Nanobody designs against the VapC ribonuclease of Nocardioides

Target, ribonuclease VapC from an unclassified Nocardioides: MKLYVDTSAVVKLIADEAESEALRDYLNGFDPGRIFSSELLVTEVRRAAMRNEIEQSLATEVLESISLFEMSSPLLQHAGLLPDPTLRGLDAIHLATALRHGAEVLVCYDSRLRTAAERQGLVTTAPA

Starting nanobody, numbered sequentially along the chain: EVQLVESGGGLVQAGGSLRLSCVASGITLFPGYQAWYRQPPGNERDWVATIGIIRTSYADSVKGRFTVSRDNAKNTLYLQMNSLEPEDTATYYCWDKHHDIWGQGTLVTVSS

The two are predicted to dock like this:
């Protein structure tokens, strides 16, 4: 099973939140290499670590555990053309990356992105 | 003062179970990377299990029998040991990678 993780999920791996233990346990149930995301995650996670006063070495460690796909020009076009008018640009990049690279499940805690993903036929989860 | 304190060791018959605890003070275990090691009598310290940000991993000799976990609210690392065998006899240590700190160890003795 290929899992796409967005920023809302990955931040819970470096900042202690109510869902952090459940998320870690869920993700640990899958082989390495089954978990992927967009290279957009690099910026988002490092910014989140800075805001939460978390060491960048821990951000690096979590990013290294996730397969990251580049934001090619065709992917960015696809993201911009996704049909949901309320979907924000960064979320659209996440959704397009998940669709283009064959995600079977989106791991995400943002209800707007989850709704858009389900409309595209992705199963979504927010372990808690 | 920064310290890790193990507990839960003891004497157990083969096939039995024990749960080891490692309580941290002066540091927060999450987010982070911790491991359990063991030192059998007269031998070097061997890696047992690791819990990182996402992954848990286990030495082949304990896979399927031991489970490492972390309770962030209690700032405690656990090692659940099932189906214990005499070769599991050792002093067990917890380790925090980020701070490079070890506990004092807890002795586990498995009799046949």
């Amino acid at each position: 099973m290929k899992l796409y993780v967005d920023t809302s999920a990955v931040v819970k791996l470096i900042a202690d939140e109510a869902e952090s233990e459940a998320l870690r346990d869920y993700l640990n149930g899958f082989d390495p290499g089954r978990i992927f995301s967009s290279e957009l995650l690099v910026t988002e996670v490092r910014r989140a670590a800075m805001r939460n006063e978390i060491e960048q070495s821990l951000a690096t460690e979590v990013l290294e555990s996730i397969s990251l796909f580049e934001m090619s020009s065709p992917l960015l076009q696809h993201a911009g053309l996704l049909p949901d008018p309320t979907l924000r640009g960064l979320d659209a990049i996440h959704l397009a990356t998940a669709l283009r690279h064959g995600a079977e499940v989106l791991v995400c805690y943002d209800s707007r992105l989850r709704t858009a993903a389900e409309r595209q036929g992705l199963v979504t989860t927010a372990p808690a | 003062e920064v310290q890790l304190v193990e507990s839960g060791g003891g004497l157990v018959q083969a096939g039995g179970s024990l749960r080891l605890s490692c309580v941290a003070s002066g540091i927060t275990l999450f987010p982070g990377y911790q491991a359990w090691y063991r030192q059998p009598p007269g031998n070097e310290r061997d890696w047992v299990a690791t819990i990182g940000i996402i992954r848990t991993s286990y030495a082949d000799s304990v896979k399927g029998r031991f489970t490492v976990s972390r309770d962030n609210a209690k700032n405690t690392l656990y090692l659940q040991m099932n189906s214990l065998e005499p070769e599991d006899t050792a002093t067990y240590y917890c380790w925090d990678k980020h701070h490079d700190i070890w506990g004092q160890g807890t002795l586990v003795t498995v009799s046949s």

All structures and effects described here are model predictions, and none has been tested by experiment.

1. Y33T/K97W was predicted to impair binding relative to the starting design, the first incumbent. In the nanobody, Y33 of CDR1 had only grazed the target's E61, while K97 of CDR3 had formed a salt bridge with it. Tryptophan cannot supply that charge pairing, a possible cause, but the variant could not be placed reliably and neither change was tested alone.

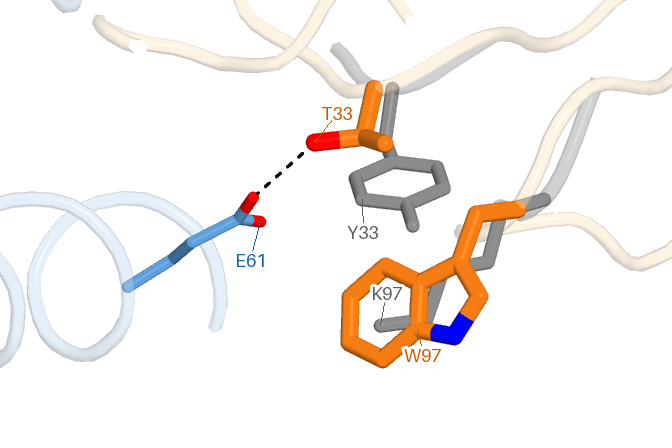
Y33T/K97W near the target's E61, with old side chains in gray, new ones in orange and target residues in blue. Here and below, any dashes link polar atoms that lie close in one sampled model; the discussion ignores those that don't recur across predictions.

2. Y33R/I54E gave a large predicted loss, with no dependable binding geometry. I54, in CDR2, had rested against the target's helical L13 and L27 and made a backbone hydrogen bond to its R24. Putting a carboxylate among those leucines was probably costly, although the arginine at position 33 may have contributed.

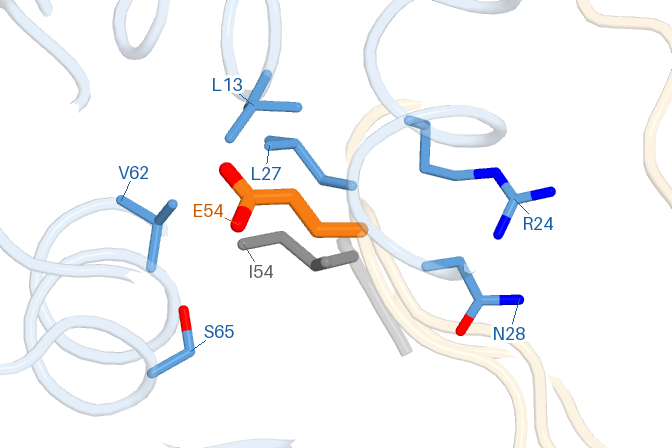
I54E, overlaid on the incumbent's pose, with target residues L13, R24, L27 and V62.

3. I54T alone was predicted to be severely damaging. Threonine keeps the branching of isoleucine but is shorter and carries a hydroxyl. The model did not settle on a complex, which suggested that the target's L13 and L27 needed a fuller nonpolar partner.

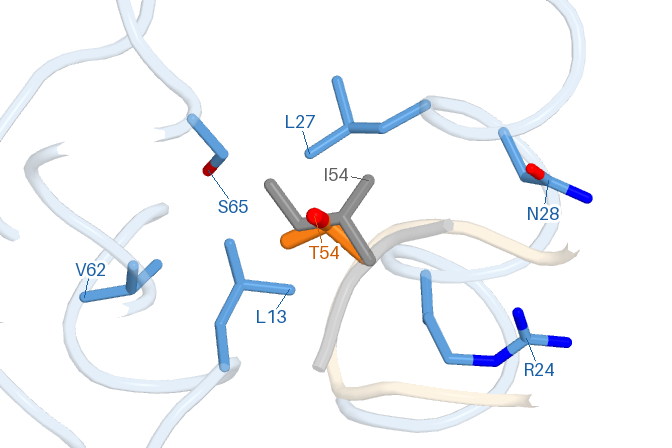
I54T, overlaid on the incumbent's pose, with target residues L13, R24 and L27.

4. G52S was a predicted loss. This CDR2 glycine had made only marginal contact with the target's R24, and the serine variant had no trustworthy placement. The contacts did not explain the result.

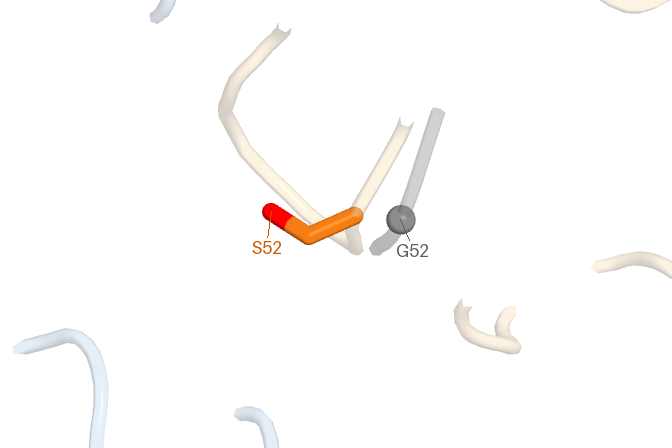
G52S in the nanobody, with no target residue near enough to be drawn.

5. I51L/I53L was predicted to be tolerated, scarcely differing from the incumbent, which was retained. In CDR2, L51 kept the contact with the target's R24, while L53 gave up the target's L13, kept V62 and reached L58 and E61. Elsewhere some contacts formed and others broke: the backbone hydrogen bond to R24 passed from the nanobody's I54 to G52, for example. The exchanges appeared to balance.

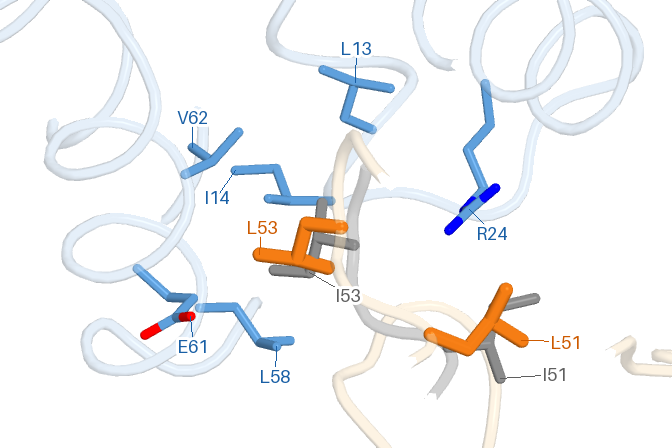
I51L/I53L with target residues L13, R24, L58, E61 and V62.

6. F30V/H98P was predicted to be damaging, and its position on the target was uncertain. The nanobody's F30, in CDR1, had covered the target's L13, A15, D16 and S20, whereas H98 in CDR3 had only brushed S57. Valine offers much less surface than an aromatic ring, though proline could also have distorted CDR3.

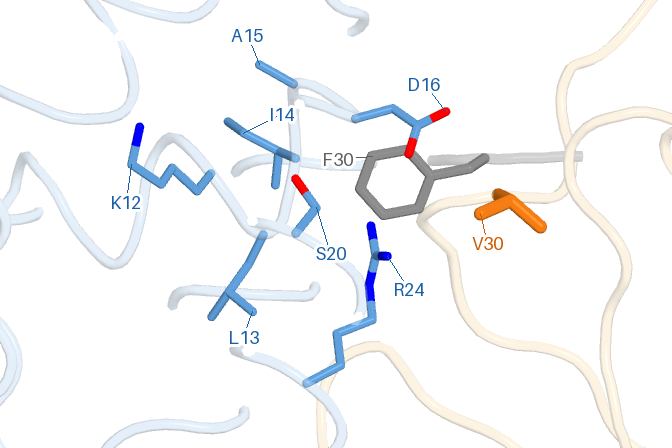
F30V beside target residues L13, A15, D16 and S20.

7. A large predicted loss followed I53T/R55Q. The nanobody's I53 had touched the target's L13 and V62, and R55, also in CDR2, had lain against the target's P32 and hydrogen-bonded to the backbone of the target's F30. Both replacements were smaller, and threonine added polarity at a hydrophobic contact. Without a credible complex, their effects could not be separated.

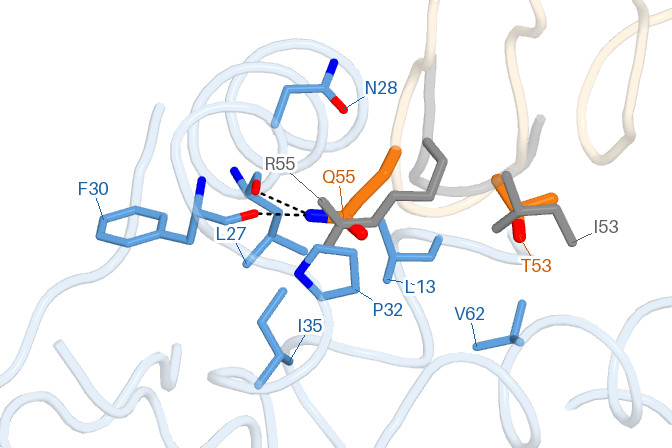
I53T/R55Q with target residues L13, F30, P32 and V62.

8. R55W was predicted to improve binding greatly and became the incumbent. Tryptophan preserved the hydrogen bond to the backbone of the target's F30 and the contact with P32, and it also reached N28, I35 and S65. The indole probably suited this site because it combines a hydrogen-bond donor with a broad nonpolar face.

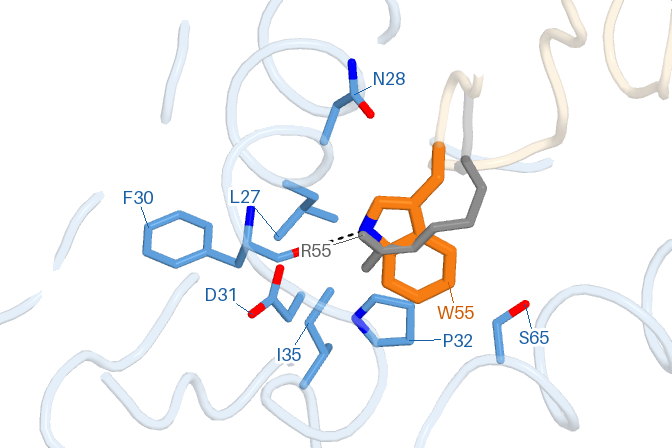
R55W among target residues N28, F30, P32, I35 and S65.

9. Against the new incumbent, F30V/I51V was predicted to impair binding sharply and yielded no reliable arrangement. The nanobody's F30 had by then spanned the target's L13 through D16, where a helix runs into a loop, and I51 had leaned on R24. Both changes removed hydrophobic surface, and either could have been responsible.

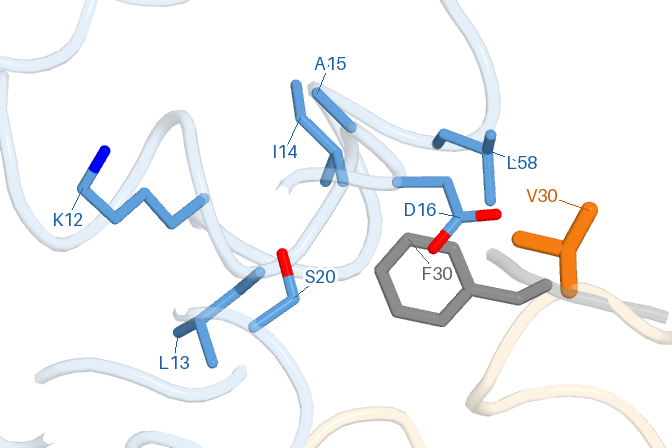
F30V beside target residues L13, I14, A15 and D16.

10. F30H/W55R was a large predicted loss, with the binding mode unresolved. Restoring arginine undid the gain from design 8, presumably giving up the contacts with the target's I35 and S65, and that could have been sufficient. Any further cost of a smaller, more polar ring at nanobody position 30 was unknown.

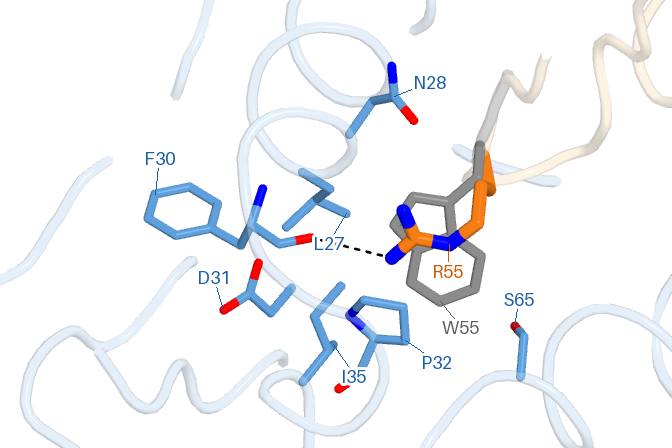
W55R with target residues N28, F30, P32, I35 and S65.

11. I54T, now in the W55 background, was again predicted to be severely damaging. No convincing complex emerged, so the neighboring tryptophan apparently could not compensate for weakening the hydrophobic contact with the target's L13 and L27.

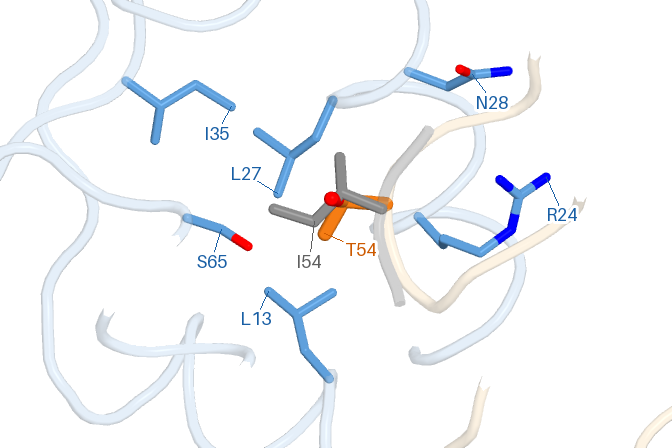
I54T, overlaid on the incumbent's pose, with target residues L13, L27 and I35.

12. F30Y/I53L brought a large predicted loss and could not be positioned with confidence. The incumbent's I53 had touched the target's E61 and V62. Because leucine there had been tolerated in design 5, suspicion fell on the hydroxyl that tyrosine added near the target's L13 through D16. That earlier design had a different background and partner change, however.

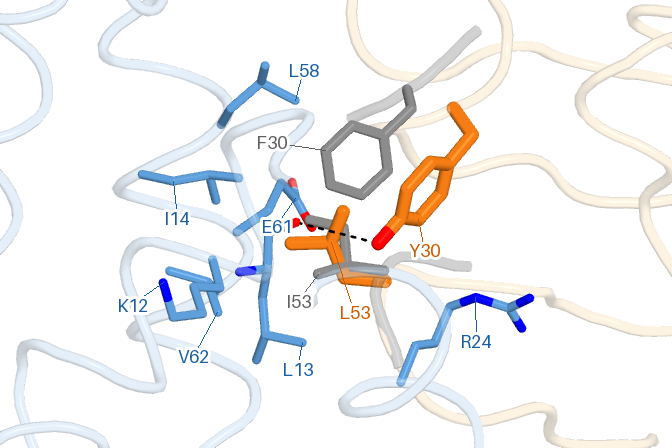
F30Y/I53L with target residues L13, I14, L58, E61 and V62.

13. G32N/W55M was predicted to be strongly damaging, leaving no well-defined complex. G32, in CDR1, had only skimmed the target's L58. Methionine is hydrophobic but lacks both the flat ring and the donor that W55 had presented to the target's F30 backbone and P32. This offered a plausible explanation, though asparagine's share was unknown.

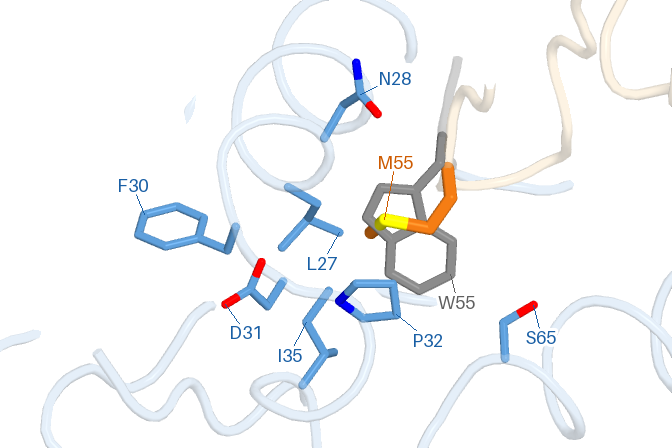
W55M with target residues N28, F30, P32 and I35.

14. I54L was predicted to impair binding severely. Leucine matches isoleucine in size and hydrophobicity, yet the model found no stable placement. Side-chain shape therefore seemed to matter too, either for fitting against the target's L13 and L27 or for holding the backbone that bonded to its R24.

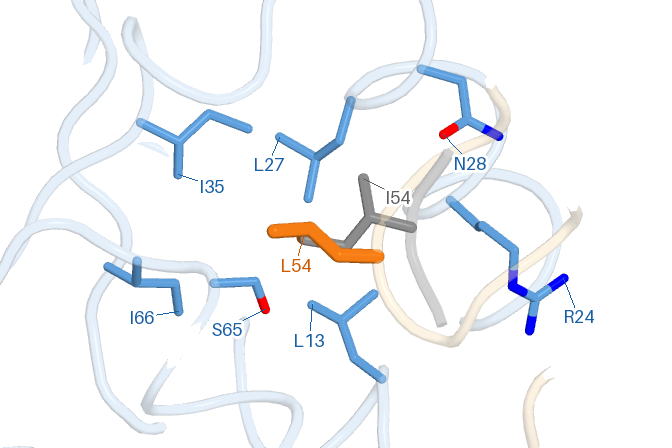
I54L with target residues L13, R24, L27 and I35.

15. P31N/I54S was a large predicted loss, again without a dependable geometry. P31, in CDR1, had contacted the target's I14 and L58, so both changes put polar groups at hydrophobic sites. Given the earlier results at position 54, serine alone might have accounted for the loss.

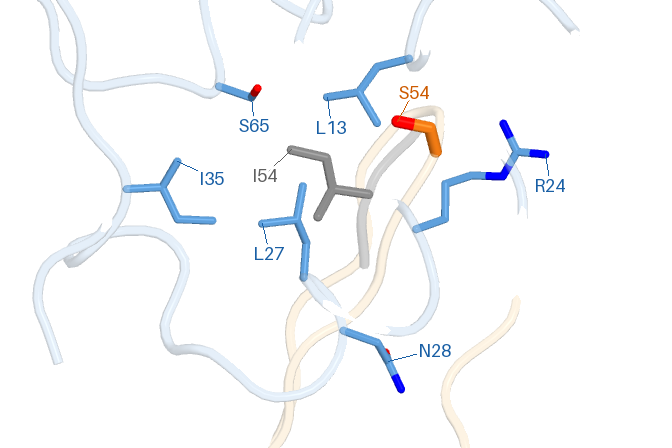
I54S with target residues L13, R24 and L27.

16. F30R/P31Y was predicted to be highly damaging, and its docking was uncertain. Arginine placed a charge where the nanobody's phenyl ring had met the target's L13 and I14, while tyrosine replaced a compact, rigid proline beside L58. Either could have unsettled CDR1.

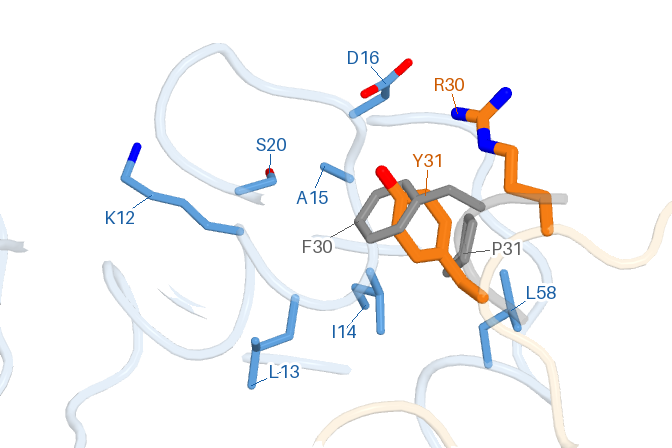
F30R/P31Y with target residues L13, I14, D16 and L58.

17. F30W/G32R was predicted to be advantageous and replaced the incumbent. W30 retained the contacts with the target's L13 through D16. Where glycine had offered almost nothing, R32 formed salt bridges with the target's E55 and E61, hydrogen-bonded to S57 and lay along L58. The nanobody's P31 lost contact with I14, while framework residues D71 and N72 lost, respectively, a like-charge approach and a backbone hydrogen bond to the target's E21. Charge pairing was an attractive explanation for the gain, but neither change was isolated.

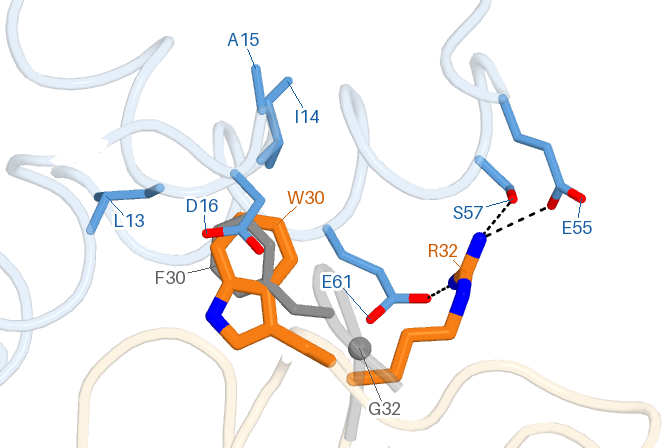
F30W/G32R with target residues L13, I14, D16, E55, S57 and E61.

18. I54P produced a large predicted loss against this incumbent, with no credible placement. Proline probably could not reach the target's L13 and L27 as isoleucine had. It also restricts the backbone and lacks an amide hydrogen, which may have disturbed the bonding to the target's R24.

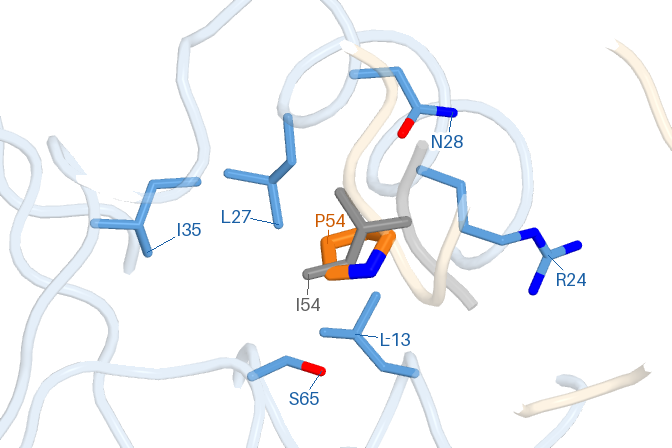
I54P, overlaid on the incumbent's pose, with target residues L13, R24 and L27.

19. Y33T/G52E was predicted to improve binding and became the incumbent. T33 hydrogen-bonded to the target's E61, which tyrosine had only grazed. E52 made a backbone hydrogen bond to the target's R24, with no salt bridge seen, and the nanobody's I53 gained another while I51 came to rest against that arginine. CDR2 may thus have seated more closely, though the credit could not be divided. Y33T and a different replacement of G52 had appeared in the losses of designs 1 and 4, so context or the exact side chain seemed important.

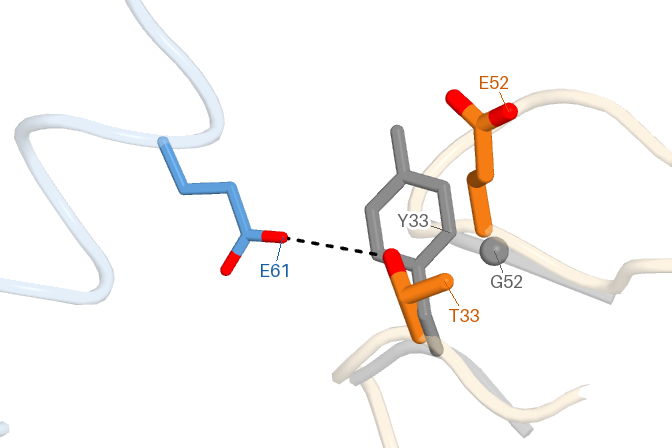
Y33T/G52E with the target's E61.

Design 19 was the best overall. It carried F30W/G32R/Y33T/G52E/R55W, a large predicted gain over the start, and its interface was modelled with confidence.

Final nanobody: EVQLVESGGGLVQAGGSLRLSCVASGITLWPRTQAWYRQPPGNERDWVATIEIIWTSYADSVKGRFTVSRDNAKNTLYLQMNSLEPEDTATYYCWDKHHDIWGQGTLVTVSS

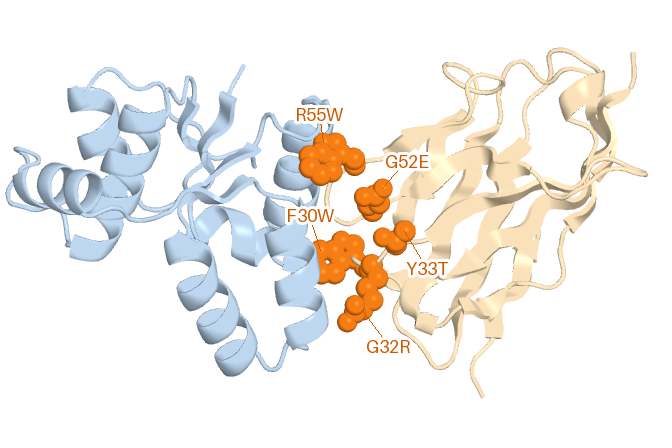
The final complex, with the target in pale blue, the nanobody in pale orange and side chains differing from the start as orange spheres.

The predictions favored a hydrophobic CDR2 core. Nanobody position 54 needed isoleucine against the target's L13 and L27, and position 55 did best with tryptophan, covering the target's P32 and I35 while bonding to its F30 backbone. Positions 51 and 53 accepted isoleucine or, changed together, leucine. Backbone hydrogen bonds from positions 52 to 55 converged on the target's R24, and T56 bonded to its N28.

In CDR1, the predictions favored phenylalanine or tryptophan at position 30, over the target's L13 through D16, with P31 kept beside its L58. The target's acidic E55 and E61 were well matched by arginine at position 32, and E61 also by the threonine hydroxyl at 33, although each arrived with a second change.

The predictions argued most clearly against replacing I54, even with leucine. Smaller or more polar residues at position 30 and departures from W55 also accompanied losses, but that evidence came largely from paired changes.